# Reading mutations in a minibinder against a LuxR family regulator

The target is a two-component LuxR family transcriptional regulator from Sphingobacterium, possibly a single domain of it: MTLEDNSNDKICIAFADDSTITQLLLKTLIAKDQRFHLILEADHGEMLLEKLRTAEKLPAVCILDLYMQPMNGIDTAYAIRKQYPEILLFGYSTSTEPKDIKNMLRAGVVAVSDKNAVNVSELLEKIYDYLSIPK

The starting binder has 94 residues: SNERVNPRALQLFARLLIALMRGNPERARRLKDEIAGAGDEAQARDIQQLAVIFVENPLSKEEFRLAVRALRPHRRYLGPDWPELLEALRAMRN

The target site centers on a helical stretch, where nonpolar I21, L24, L25 and L29 lie among T20, T22, T28, K27 and K32. Beside it are loop residues, including T94, K115, N116 and N119, and the helical V120 and S121.

All structures here are predicted, and every binding outcome is computed from them rather than measured. Each mutant is made from and compared with the reference, the best design so far. Mutations always refer to the binder.

## 1. A42Q

In helix 3, A42 rests against target K115 and makes a backbone hydrogen bond to N116. What does glutamine do here?

Computed binding goes down. The mutant cannot be placed reliably on the target, so its contacts are unknown; the longer side chain may fit poorly beside these loops.

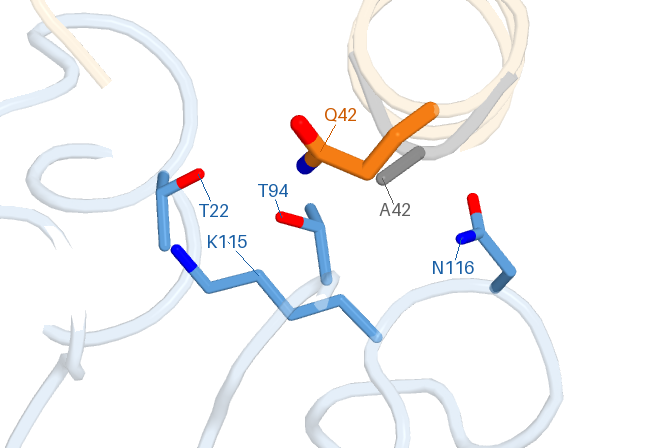
A42Q is shown with the old side chain gray, the new one orange, and target T22, T94, K115 and N116 blue. Each close-up shows one of several predicted models, with close polar atoms joined by dashes; the text goes by what most predictions agree on, which may be fewer bonds.

## 2. A9Y

A9, in helix 1, only grazes target I21. How does tyrosine compare?

Predicted binding is stronger, and A9Y enters the reference. Y9 still only grazes I21, but binder Q43 and H74 gain hydrogen bonds to target S19 and T20, respectively, suggesting an indirect benefit.

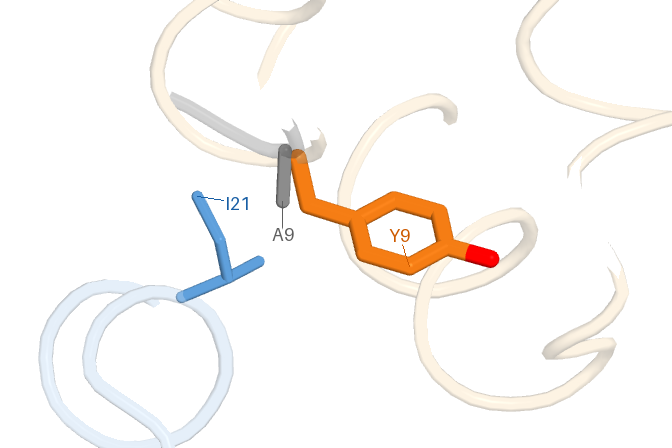
A9Y appears beside target I21.

## 3. L50F+L66I

L50 in helix 3 lies against target L24 and L25, while L66 in helix 4 brushes target K27 and A31. What follows from reshaping both nonpolar side chains?

Computed binding goes down sharply. F50 keeps the same partners and I66 skims target L24 and K27, but the binder shifts and loses contacts elsewhere. The ring may be too bulky, though neither mutation is tested alone.

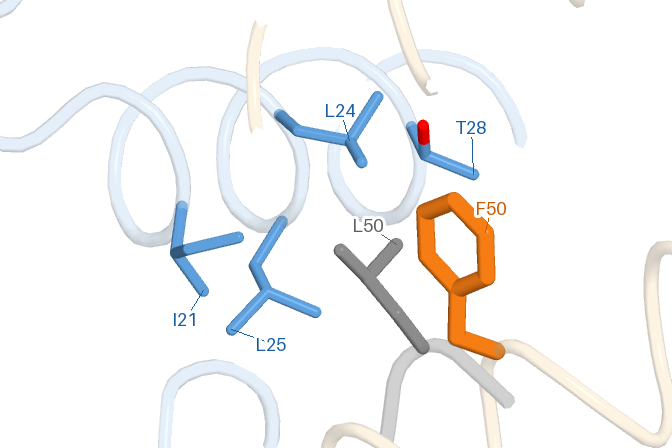
L50F is shown with target I21, L24, L25 and T28.

## 4. A42P

A42 still meets target K115 and hydrogen bonds to N116 through the backbone. How does proline fare in this helix?

This mutant is a far better predicted binder and becomes the reference. P42 nestles against target T94, K115 and N116. Binder I53 gains target T28 and binder A70 gains a backbone hydrogen bond to target T20, while some other contacts lapse. Proline often suits a helix's first turn, and its compact, rigid ring may seat this end against the loops.

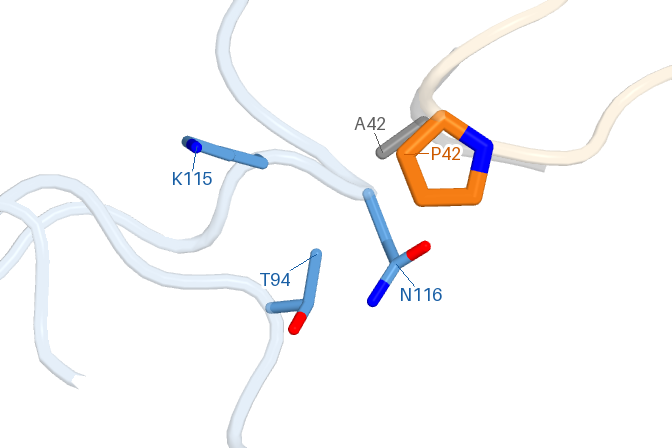
A42P is drawn with target T94, K115 and N116.

## 5. N2G

N2, in the binder's opening loop, has no lasting target contact. Does glycine matter here?

Predicted binding is essentially unchanged, and the reference keeps N2. G2 merely skims target Y67, so this position probably contributes little.

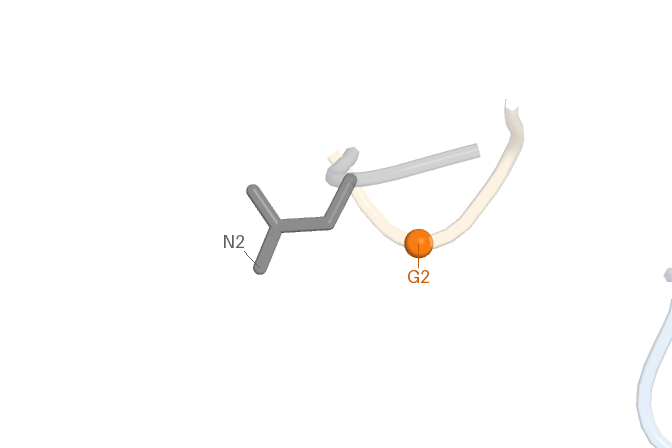
N2G has no target residue close enough to draw.

## 6. E26D+M92A

Neither E26 in helix 2 nor M92 in helix 5 consistently touches the target. What happens when both are shortened?

Computed binding goes up, and both mutations join the reference. Neither new residue makes a stable target contact, so the contacts do not explain the gain, and neither mutation can be credited alone.

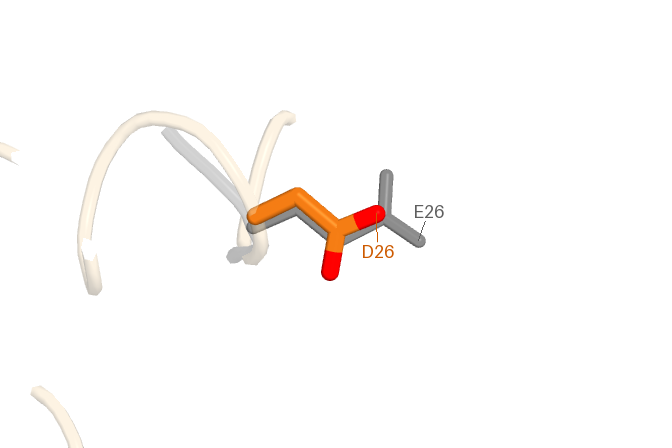
E26D appears with no target residue near enough to show.

## 7. P42Q

P42 sits against target T94, K115 and N116. What if glutamine takes its place?

Predicted binding is much weaker. Q42 hydrogen bonds to target T22 and retains T94 and K115, but loses N116. The new bond apparently cannot replace proline's shape and rigidity.

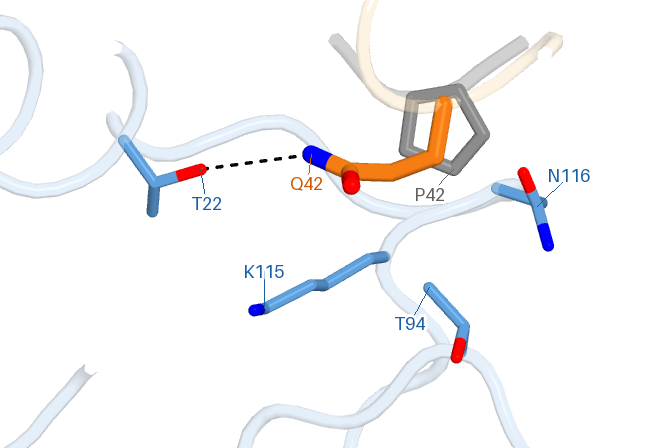
P42Q is shown among target T22, T94, K115 and N116.

## 8. L66E

L66 now leans against target K27. What does a negative charge do here?

Computed binding stays about level, and L66 is kept. E66 forms a salt bridge with K27, while binder E63 loses its bridge to target K32, so the changes may cancel.

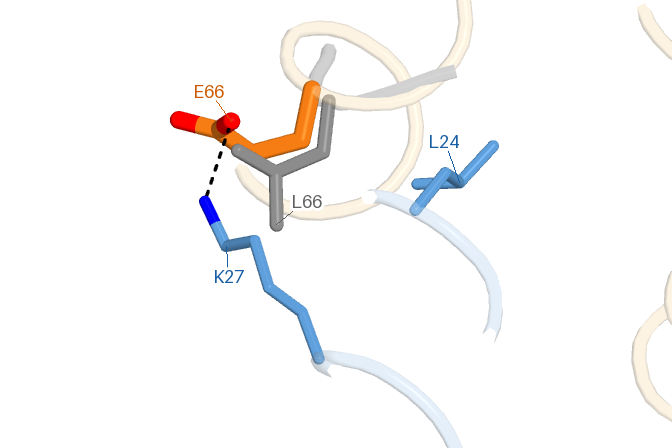
L66E appears with target L24 and K27.

## 9. A67L

A67, in helix 4, lightly touches target L24. How does a larger nonpolar side chain fare?

It is computed to be strongly unfavorable. L67 presses against L24, but binder L50 loses that contact, and binder P42 and I53 lose target K115 and T28, respectively. The added bulk probably unseats helix 3.

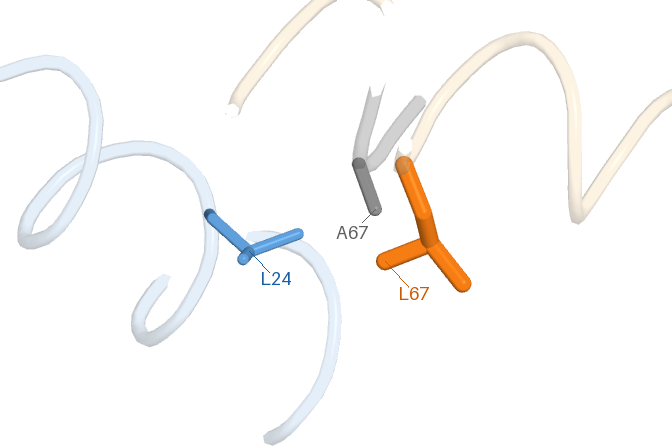
A67L is drawn beside target L24.

## 10. A70L

A70, in helix 4, contacts target T20 and L24, with a backbone hydrogen bond to T20. What does leucine bring?

The mutant is a far poorer predicted binder. L70 keeps these contacts and adds target I21, yet binder P42 parts from target T94 and K115. A large residue here may lever the binder away from the loops.

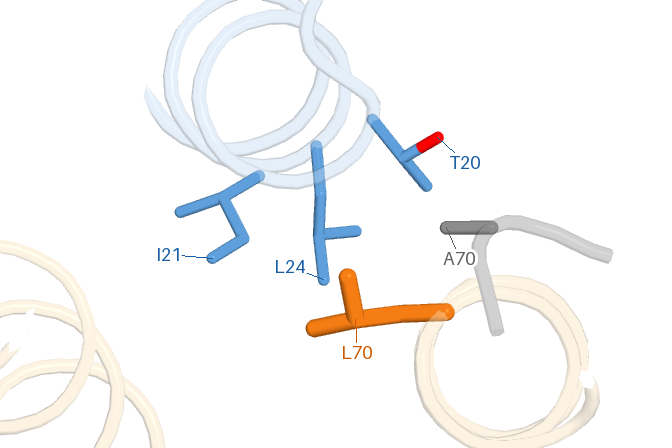
A70L is shown with target T20, I21 and L24.

## 11. P42S

The P42 ring spans target T94, K115 and N116. How does a small, polar serine compare?

Computed binding goes down steeply. S42 retains only K115, and binder I53 loses target T28, although new contacts form elsewhere. Alanine, glutamine and serine all trail proline, suggesting that the ring matters more than small size.

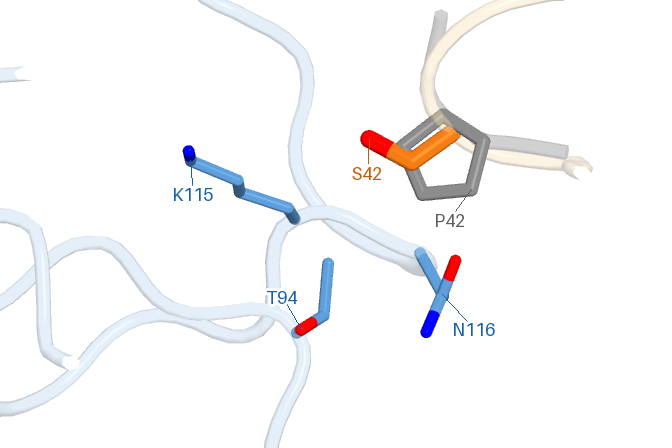
P42S appears with target T94, K115 and N116.

## 12. I47Y

I47, in helix 3, rests on target I21. What is the effect of tyrosine?

Predicted binding is far weaker. Y47 still meets I21, but binder P42 loses target K115 and binder I53 loses target T28. Accommodating the ring likely disturbs the fit along the helix.

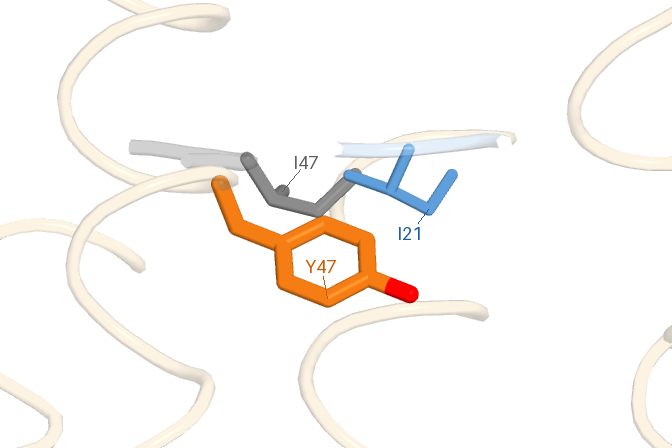
I47Y is drawn next to target I21.

## 13. R45S+P73R

R45 in helix 3 brushes target K115, N116 and A117, and P73 in a binder loop grazes target T20. How does this pair of mutations fare?

It is computed to be unfavorable. R73 contacts T20 and hydrogen bonds to the backbone of target D18, while S45 has no lasting partner. Binder P42 loses target T94 and K115, and binder Q49 trades its hydrogen bond to target S121 for one to the V120 backbone. The losses may outweigh the gains, and either mutation could be responsible.

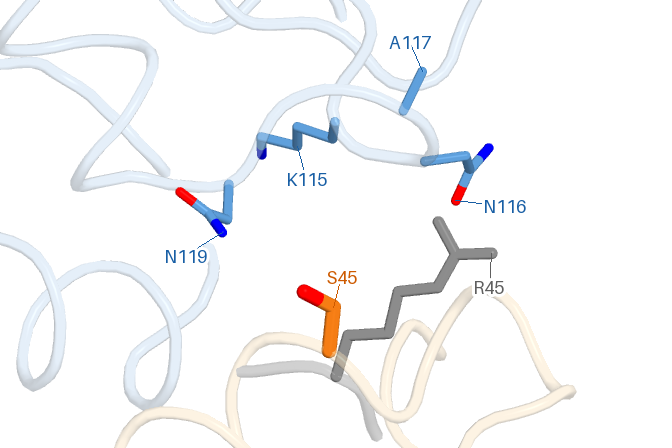
R45S is shown with target K115, N116, A117 and N119.

## 14. H74L

H74, in a binder loop, lies against target I21. What happens with leucine beside this nonpolar partner?

Computed binding goes down by a wide margin. L74 meets target T20 instead, binder P42 loses target K115, and binder I53 loses target T28 and K32. Histidine's flat, polar ring may help position the binder.

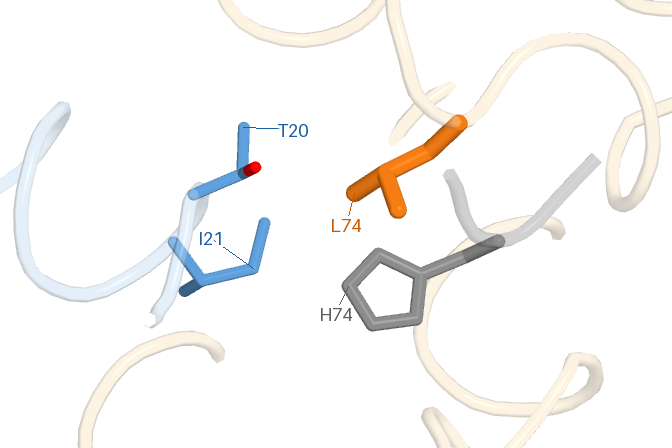
H74L appears beside target T20 and I21.

## 15. L50Q+L66Q

L50 contacts target L24 and L25, and L66 contacts target K27. What if both become polar?

Predicted binding is much weaker. Q50 keeps its partners and hydrogen bonds to target T28 and the L25 backbone. Q66 only skims target L24 and K27, and binder E63 loses its salt bridge. Burying an amide among leucines is a plausible cost, though the pair leaves the cause open.

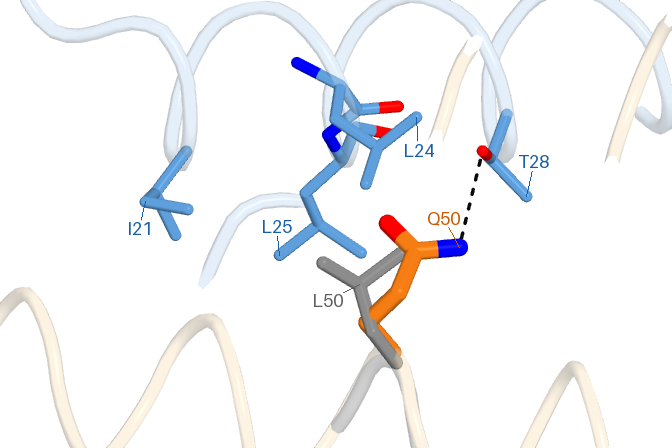
L50Q is drawn with target I21, L24, L25 and T28.

## 16. Q49E+A70S

Q49, in helix 3, touches target L25 and N119 and hydrogen bonds to S121; A70 meets target T20 and L24. What do an added charge and hydroxyl do?

Predicted binding is about the same, so neither is carried forward. Both residues keep their contacts, and E49 adds a hydrogen bond to the target S121 backbone, perhaps offset by loss of binder E63's salt bridge. Serine seems small enough for position 70.

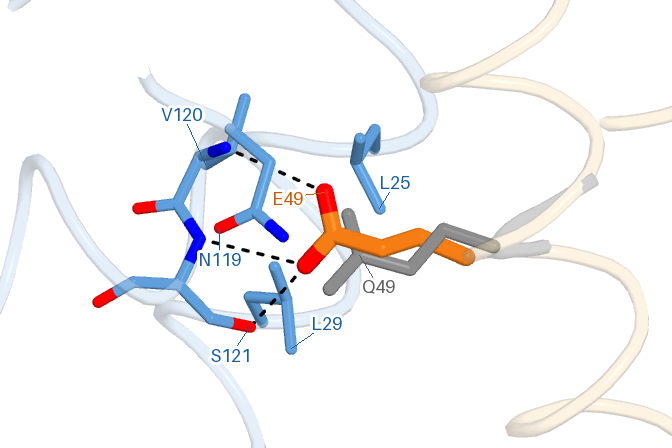
Q49E is shown with target L25, N119 and S121 among its neighbors.

## 17. F54Y+A67L

F54, in helix 3, lightly touches target T28, as A67 does target L24. What comes of enlarging both?

The mutant is a much poorer predicted binder. Y54 hydrogen bonds to T28 and L67 presses against L24, but binder P42 loses target T94 and K115. A67L is strongly unfavorable alone and could account for this, leaving the effect of F54Y uncertain.

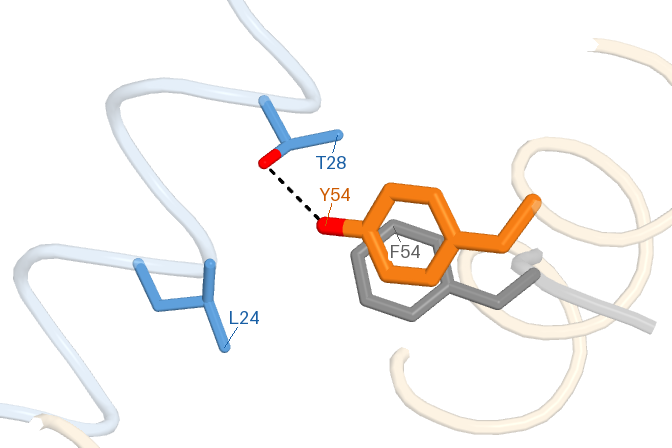
F54Y appears with target L24 and T28.

## What the target wants from a binder

The best design carries A9Y+E26D+A42P+M92A and is a far better predicted binder than the start, with a confidently modelled interface: SNERVNPRYLQLFARLLIALMRGNPDRARRLKDEIAGAGDEPQARDIQQLAVIFVENPLSKEEFRLAVRALRPHRRYLGPDWPELLEALRAARN

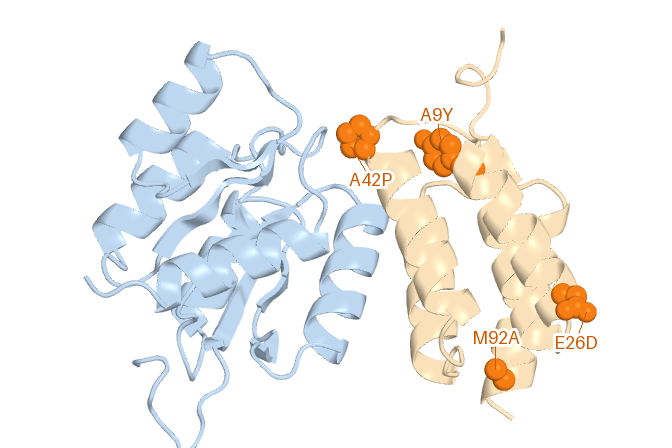
The final complex shows the target in pale blue and the binder in pale orange, with side chains that differ from the start as orange spheres.

The predictions favor an interface carried by binder helix 3, with proline at 42 against target T94, K115 and N116. Aliphatic binder residues I47, L50 and I53 cover the target's nonpolar patch, while binder D46 and Q49 hydrogen bond to target T22 and S121, respectively. Alongside, the models prefer small binder residues at 67 and 70, histidine over leucine at 74, and tyrosine over alanine at 9. Position 66 accepts leucine or glutamate beside target K27.

The predictions argue against replacing P42, adding bulk at 47, 67 or 70, and, less certainly, placing an aromatic or polar residue at 50. A new local contact is generally a poor trade when it costs P42 its fit against the target's loops.